# Side-chain swaps in a minibinder against a 23S rRNA methyltransferase

The target was the 23S rRNA (pseudouridine1915-N3)-methyltransferase from Tissierellia.

Target sequence: MIKIIETGKIPKEYQVIIDDFIKKTSPYEKVQIVSLKEIKLKKDESNLNEKLRDETQKAIESASGRIIFLDANGKNPDSEEFKNEIIKSKNIGETISFVIGGSYGFDHNMIKSYEKISFGRMTLLHHMTTLILTEAIYRSFKMTQNSNYNK

Starting binder, 78 residues: MTEEEKRKAIKNEIETLLFDSRLYLQLIRALLENARKGAERGDSKAVESYVRQAEMAFNRVAELFNELVRSVERYLSL

Computed backbone of the complex, before any changes:
């Protein structure tokens, strides 16, 4: 199965499309979104480090199997590379947990040793990252299906 | 793979690209509506955020359209 762990609530305008990609992926693989509460940042931002530490810890605790963080400093796979990693884990029955931080990202010391990918050099809004991720997962399975028909 | 199997696979790809493009167009419309509502209430930060999000979704539609053009060209060449 694939888990997507996102800190924060997905807005309705994103939810409809994300849910459609998850539904279209269901014949191939179960995709589950785990939404974690985003900790409120104080007006003076004095709790930022504590917020990031606690949010990152809860995300790691919610993850299982192979853990991959969406981080701007991660590897930037092309569509074929991403598909190969999805199919590799499926073939061995490995759960993948993709982790997407909240509005302020992660505690980077806590994720230092974890696997990381990015969908580009620009900082994306985290809900857009979730959408792009669900589409990329769906397309990875569709690419595999199409290759079975010998292009 | 037979020519008939290739044609069917490309047709399925075209249908998927069309459906996904419609979903992204629906998202763009919703984001622009939220930007318009932000402007009506004088919330320039909301306007900036929703417009930026709509631009990102539009870039995805543009990519899907280019894929669609290539797929249609392949289909017609069979």
């Amino acid at each position: 199965m694939i888990k997507i762990i996102e800190t924060g609530k997905i807005p309705k305008e994103y939810q409809v499309i994300i849910d459609d990609f998850i539904k279209k992926t269901s014949p191939y693989e179960k995709v589950q979104i785990v939404s974690l509460k985003e900790i409120k940042l104080k007006k003076d931002e004095s709790n930022l480090n504590e917020k990031l530490r606690d949010e990152t810890q809860k995300a790691i605790e919610s993850a299982s199997g192979r853990i991959i963080f969406l981080d701007a400093n991660g590897k930037n796979p092309d569509s074929e590379e991403f598909k190969n990693e999805i199919i590799k884990s499926k073939n061995i029955g490995e759960t993948i947990s993709f982790v997407i931080g909240g509005s302020y990202g992660f505690d980077h010391n806590m994720i230092k040793s974890y696997e990381k990918i990015s969908f580009g050099r620009m900082t994306l809004l985290h809900h857009m990252t979730t959408l792009i991720l669900t589409e990329a997962i769906y397309r990875s399975f569709k690419m595999t299906q199409n290759s079975n028909y010998n292009k | 793979m037979t020519e008939e199997e290739k044609r069917k696979a490309i047709k399925n790809e075209i249908e998927t690209l069309l459906f996904d493009s419609r979903l992204y167009l629906q998202l763009i419309r919703a984001l622009l509506e939220n930007a318009r509502k932000g402007a009506e209430r004088g919330d320039s930060k909301a306007v900036e955020s929703y417009v930026r999000q709509a631009e990102m979704a539009f870039n995805r539609v543009a990519e899907l359209f280019n894929e669609l053009v290539r797929s249609v060209e392949r289909y017609l060449s069979l």

All structures and effects on binding described here were computed, and none was measured in a laboratory.

## Trial 1: D20E/Y24D

Following D20E/Y24D, predicted binding fell far below that of the starting design. Both positions lie on the binder's first helix. D20 had rested against the target's F21 and formed salt bridges with its K24 and R139, although it also sat near the like-charged E135. Y24 had lain against the target's F21, L131 and E135, hydrogen bonding to the last.

The variant could not be placed reliably, so its new contacts were unknown. Aspartate at position 24 would remove a broad ring and bring negative charge toward E135, a plausible cause, though D20E may have contributed.

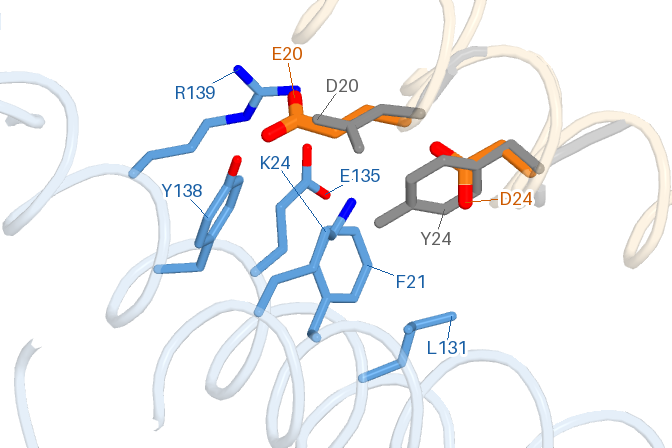
D20E/Y24D overlaid on the earlier pose near target F21, K24, E135 and R139, with old side chains gray, new ones orange and target residues blue. Only one of the repeated predictions is pictured each time, with dashes for its possible hydrogen bonds; a bond that most other predictions lack is treated as absent in the text.

## Trial 2: L17D/Y24M/L31F

The thing to know about L17D/Y24M/L31F was that it weakened the predicted interaction. On the first helix, L17 had only grazed the target's R139, and L31 its E13 and Y14. No dependable pose emerged for the variant. Methionine is hydrophobic but lacks tyrosine's flat ring and hydroxyl, so it probably could not replace Y24 beside the target's F21 and E135. The other swaps may have shared the blame.

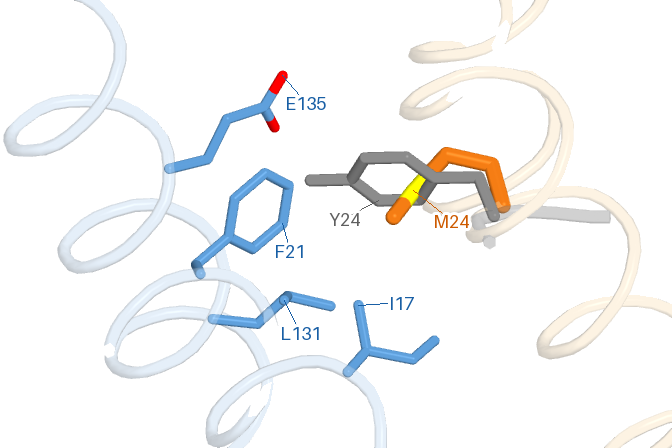
Y24M overlaid on the earlier pose, with target I17, F21, L131 and E135.

## Trial 3: Y24L/Y50W

If tested, Y24L/Y50W would be expected to come out far behind the starting design. Y50, on the second helix, had made no lasting contact with the target, and the variant's position was too uncertain to read. Leucine at position 24 kept an oily side chain but gave up the hydrogen bond to the target's E135. This suggested that hydrophobicity alone was not enough there, although the bulkier tryptophan could also have disturbed the binder.

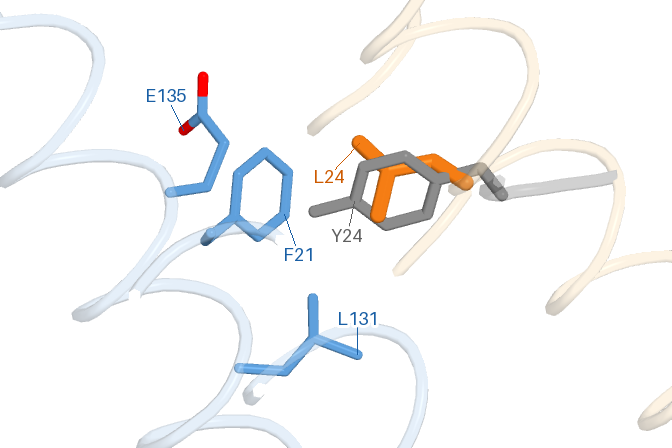
Y24L beside target F21, L131 and E135.

## Trial 4: L31V/Q53N

With L31V/Q53N, computed binding came out weaker than for the starting design. Each swap shortened a side chain by one carbon. V31 still brushed the target's Y14 but no longer reached its E13. On the second helix, Q53 had hydrogen bonded to the target's Y14 while lying against its L125, and N53 kept only the L125 contact. Asparagine has the same amide group as glutamine, so the missing bond probably reflected its shorter reach.

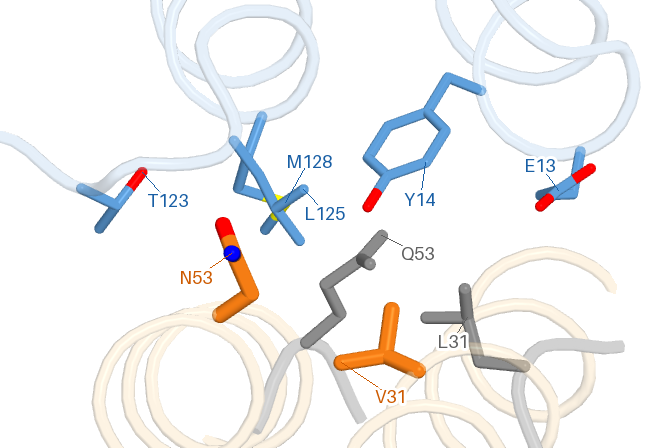
Q53N and L31V near target E13, Y14, L125 and M128.

## Trial 5: A57S/R60S

Checked in silico, A57S/R60S looked like a downgrade. Both swaps were on the second helix, where A57 had lightly touched the target's M128. R60 had formed a salt bridge with the target's E135, despite lying near its positive R139. The model found no convincing placement for the variant. Serine is too short and uncharged to replace that bridge, and two serines may also have made the helix less stable.

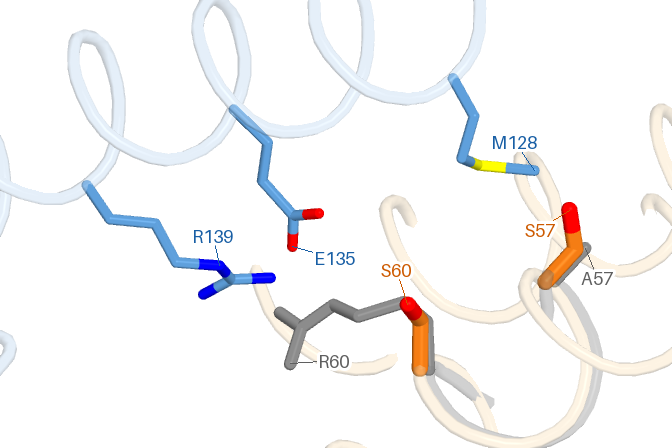
R60S and A57S overlaid on the earlier pose, with target M128, E135 and R139.

## Trial 6: T16S/L17I/N34F

Following T16S/L17I/N34F, modelled binding was reduced. Along the first helix, T16 had leaned on the target's Y138, L17 had skimmed its R139, and N34 had hydrogen bonded to its E13. The variant's pose was unresolved. Phenylalanine cannot offer a hydrogen bond to a carboxylate, and serine lacks the methyl group that threonine can lay against a ring, so either loss might have mattered.

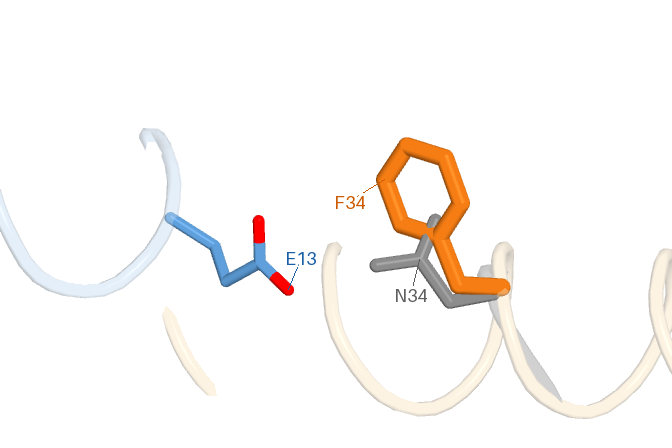
N34F overlaid on the earlier pose beside target E13.

## Trial 7: Y24L/L27G

The thing to know about Y24L/L27G was that it greatly weakened predicted binding. L27, about one helical turn beyond Y24, had nestled against the target's E13, Y14 and I17. The variant had no trustworthy pose. Glycine removes the side chain altogether and tends to loosen a helix, so this pair probably stripped neighboring supports from the binding face. Because Y24L was present, the cost of L27G alone remained unknown.

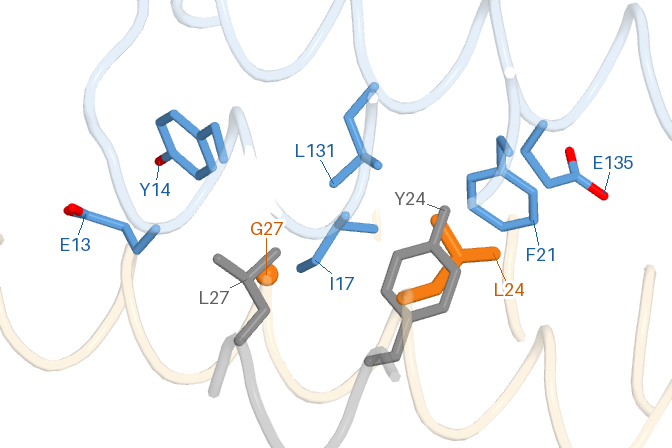
Y24L and L27G with target E13, Y14, I17, F21, L131 and E135.

## Trial 8: L23I/L31Y

If tested, L23I/L31Y should, by prediction, trail the starting design by a wide margin. L23 had sat against the target's I17 and D20, while L31 had been at the fringe of the interface. How the variant would sit was unclear. Isoleucine branches closer to the backbone than leucine, and tyrosine needs more room, so poor fit was possible at either position. The old contacts did not explain so large a drop.

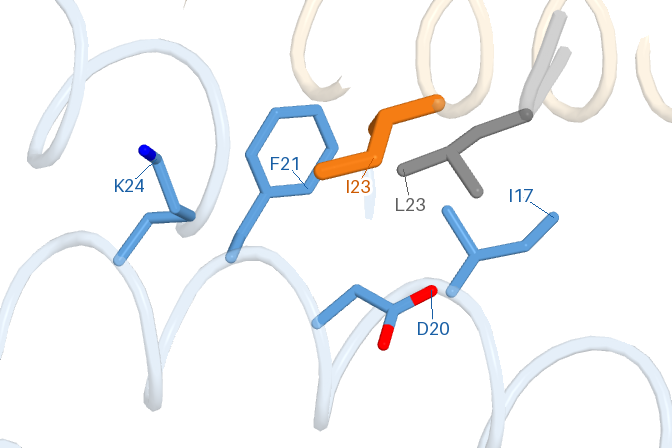
L23I near target I17, D20, F21 and K24.

## Trial 9: A9M/Y24N

With A9M/Y24N, predicted binding came out much weaker than for the starting design. A9, early in the first helix, had no consistent partner on the target, which pointed suspicion at Y24N. The variant could not be positioned with confidence. Asparagine can hydrogen bond, but is probably too short to span the target's F21, L131 and E135 as tyrosine did. Acidic, oily and polar replacements for Y24 had now all appeared in losing variants, though always alongside other swaps.

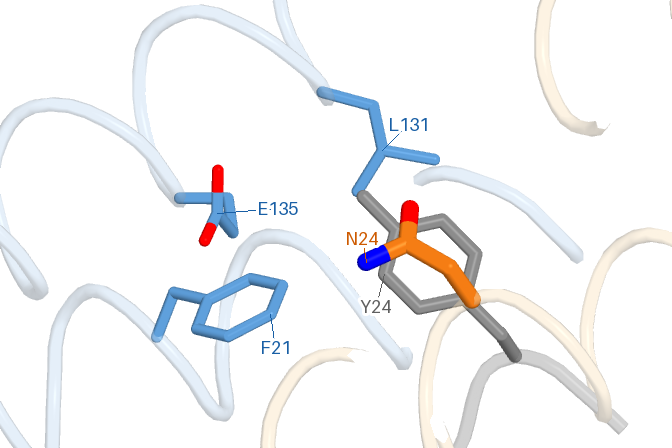
Y24N beside target F21, L131 and E135.

## Trial 10: R36K/V61D

Checked in silico, R36K/V61D looked like an upgrade, and it became the best design so far. Neither position 36 on the first helix nor position 61 on the second held a steady contact with the target, before or after. Direct contacts therefore did not explain the gain. The added negative charge or a small change in how the helices sat together might have helped. Both swaps were carried forward.

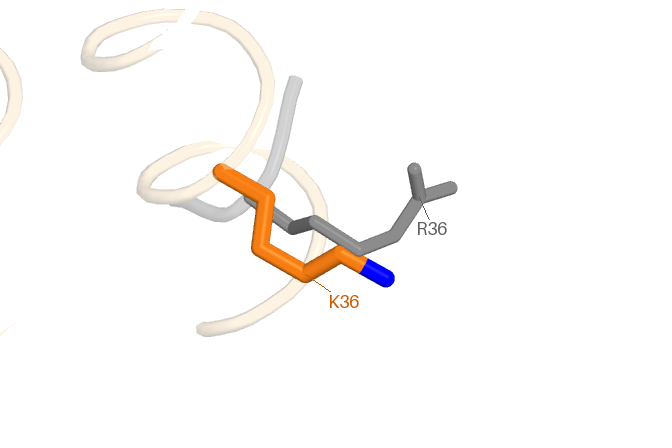
R36K, with no target residue close enough to be drawn.

## Trial 11: M1S/L31F

Following M1S/L31F, predicted binding dropped below that of the best design so far. The binder's terminal M1 had rested on the target's Y149, and serine lost that contact. F31 lay against the target's Y14, as L31 did in the design it came from, but the binder's L27 lost its own contact with Y14. The larger ring may have crowded its neighbor.

Elsewhere, the binder's F19 reached the target's K24 and its L23 reached F21. Its D20 traded one like-charged target neighbor, D20, for another, E135. The added packing evidently did not make up for the losses.

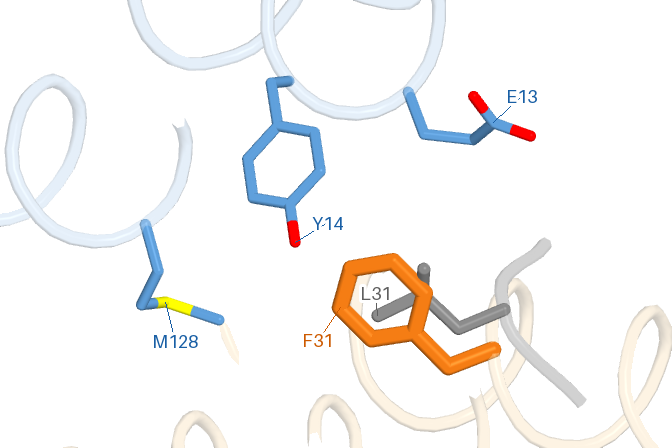
L31F near target E13, Y14 and M128.

## Trial 12: E13G/L27P

The thing to know about E13G/L27P was that it sharply weakened the modelled interaction. The binder's E13 had made only glancing contact with the target's N146, whereas L27 had fitted against the target's E13, Y14 and I17. No credible pose was obtained. Proline cannot donate the backbone hydrogen bond that a helix needs, and glycine adds flexibility, so the pair probably disrupted the first helix as well as removing the leucine.

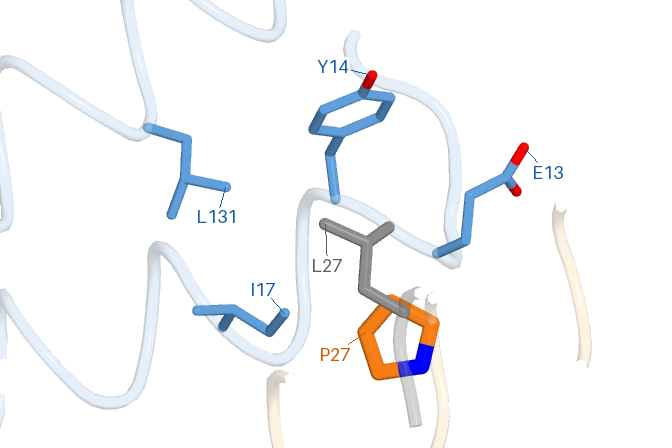
L27P overlaid on the earlier pose, with target E13, Y14, I17 and L131.

## Trial 13: N12D/R52E

If tested, N12D/R52E would be expected to come out ahead of the best design so far, and both swaps were kept. Neither original residue had engaged the target steadily, and D12, on the first helix, still did not. E52, on the second, now lay against the target's L125, presumably through the nonpolar part of its side chain. That contact may have helped. The pair also made the binder more negative, and these effects could not be separated.

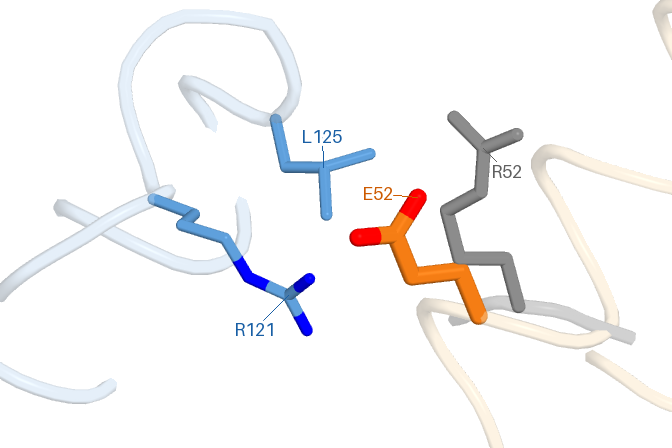
R52E near target R121 and L125.

## Trial 14: K8R/D20V/A62S

With K8R/D20V/A62S, computed binding came out far weaker than for the best design so far. K8 on the first helix and A62 on the second had no regular target contacts. The binder's D20 had been bridging to the target's K24 while sitting close to the target's own D20, so valine removed both an attraction and a repulsion. Serine at position 62 might have unsettled the second helix, but without a reliable pose no single swap could be blamed.

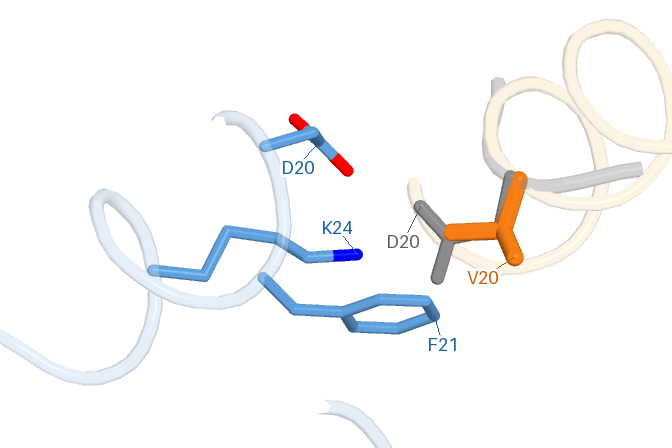
D20V overlaid on the earlier pose, with target D20, F21 and K24.

## Trial 15: L31I/N34S/E67D

Checked in silico, L31I/N34S/E67D looked like a major downgrade, and the binder adopted a different pose. Position 31 moved from the target's Y14 to its M128, and S34 hydrogen bonded to the target's Y14, whereas N34 had bonded to its E13. E67, on the second helix, had formed a salt bridge with the target's R139, but the shorter D67 found no stable partner. Shortening polar side chains at opposite ends of the interface may have released the original alignment.

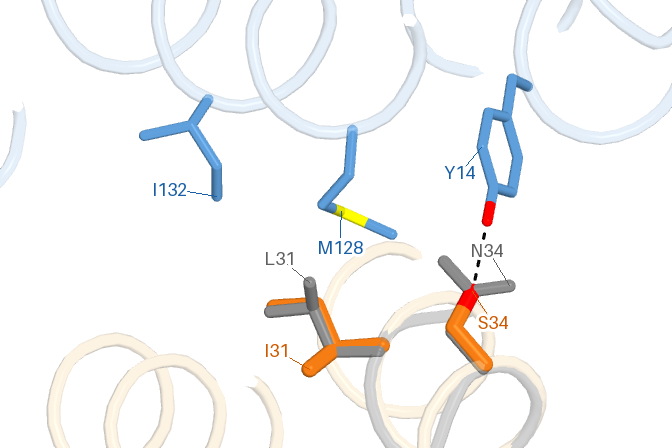
N34S and L31I near target Y14, M128 and I132, with the old binder overlaid on the new pose.

## Trial 16: D20S/L23I

Following D20S/L23I, predicted binding was reduced and the pose shifted. S20 gave up the salt bridge to the target's K24, escaped the repulsion from its D20, and touched its F21. I23 kept leucine's contacts with the target's I17 and D20 and added F21.

The binder's T16 gained contacts with the target's Y138 and K142, and its F19 with F21. However, the binder's Y24, E52 and M56 lost the target's F21, L125 and M122, respectively. Serine may have been too small to repay the lost bridge, or isoleucine, present in an earlier loss too, may have fitted poorly.

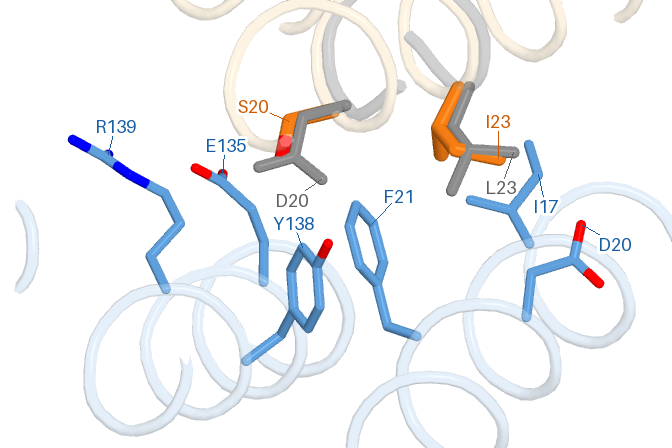
D20S and L23I near target I17, D20, F21 and E135, with the old binder overlaid on the new pose.

## Trial 17: F19K/A57Y/E67Q

The thing to know about F19K/A57Y/E67Q was that it left predicted binding about the same, despite a different pose. F19, on the first helix, had lain against the target's D20, while K19 merely grazed its K24. Neutral Q67 lost the salt bridge to the target's R139. In exchange, Y57 rested against the target's E135 and hydrogen bonded to it, where alanine had only brushed M128. Gains and losses may have cancelled, and the swaps were not kept.

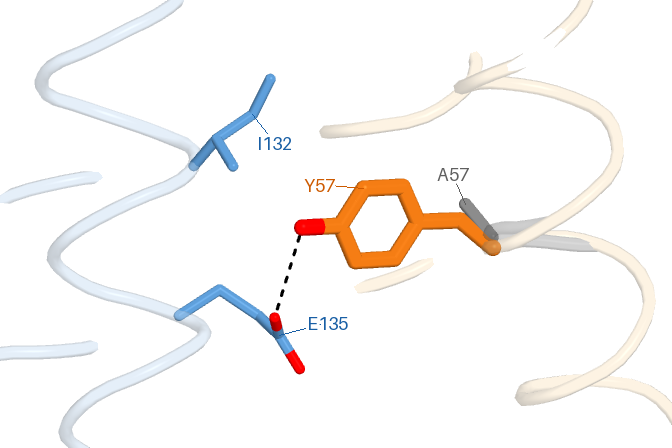
A57Y near target I132 and E135, with the old binder overlaid on the new pose.

## Trial 18: K8R/E13D/D20V

If tested, K8R/E13D/D20V should, by prediction, come out ahead of the best design so far, and all three swaps were kept. R8 made no steady target contact. The binder's E13 had skimmed the target's K142, whereas D13 hydrogen bonded to its N146. V20 gave up aspartate's mixed charge interactions and settled among the target's F21, E135, Y138 and R139. A compact, neutral side chain plausibly suited this spot, where aromatic rings meet charges of both signs.

The pose shifted, bringing the binder's T16 onto the target's Y138 and its F19 onto K24 and Y138. The binder's F19 and L23 left the target's D20, and Y24 left F21.

K8R and D20V had also appeared in trial 14, on the same parent design, with the opposite result. Valine was therefore no guarantee of improvement: E13D may have helped it settle, A62S may have done harm, or both.

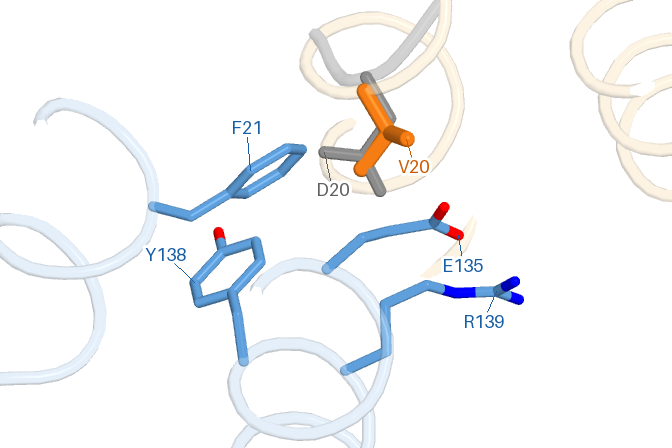
D20V among target F21, E135, Y138 and R139, with the old binder overlaid on the new pose.

## The final design and what the target favors

The best design overall carried K8R/N12D/E13D/D20V/R36K/R52E/V61D. It was predicted to bind far better than the start, with a confidently modelled interface.

Final sequence: MTEEEKRRAIKDDIETLLFVSRLYLQLIRALLENAKKGAERGDSKAVESYVEQAEMAFNRDAELFNELVRSVERYLSL

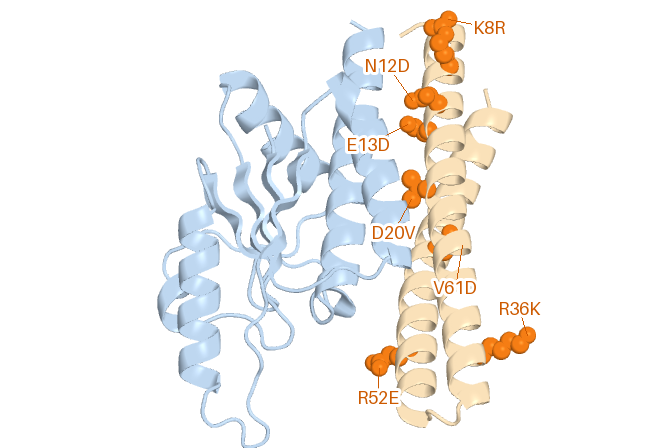
The final complex, with the target pale blue, the binder pale orange and side chains that differ from the start as orange spheres.

The predictions favored a largely hydrophobic stripe along the binder's first helix. T16, F19 and V20 gathered around the target's Y138, with F19, V20 and L23 covering its F21. Leucines at 23, 27 and 31 followed the target's I17 and Y14, and M56 on the second helix covered its M128. Position 24 appeared to need tyrosine, which lay against the target's L131 and hydrogen bonded to its E135. Position 20 accepted a small hydrophobic residue, but the benefit depended on the accompanying swaps.

Around that stripe, the predictions favored polar side chains of the right length and charge. Aspartates at binder positions 12 and 13 hydrogen bonded to the target's N146, with D12 now also bridging to K142. The binder's N34 bonded to the target's E13, and its Q53 to Y14 and H127. R60 and E67 formed salt bridges with the target's E135 and R139, respectively.

The predictions argued against replacing Y24, putting glycine or proline at 27, exchanging leucine at 23 or 31, and shortening the polar residues at 34, 53, 60 or 67. Since every trial combined swaps, these cautions rested on patterns and chemistry, and none was established for a single position alone.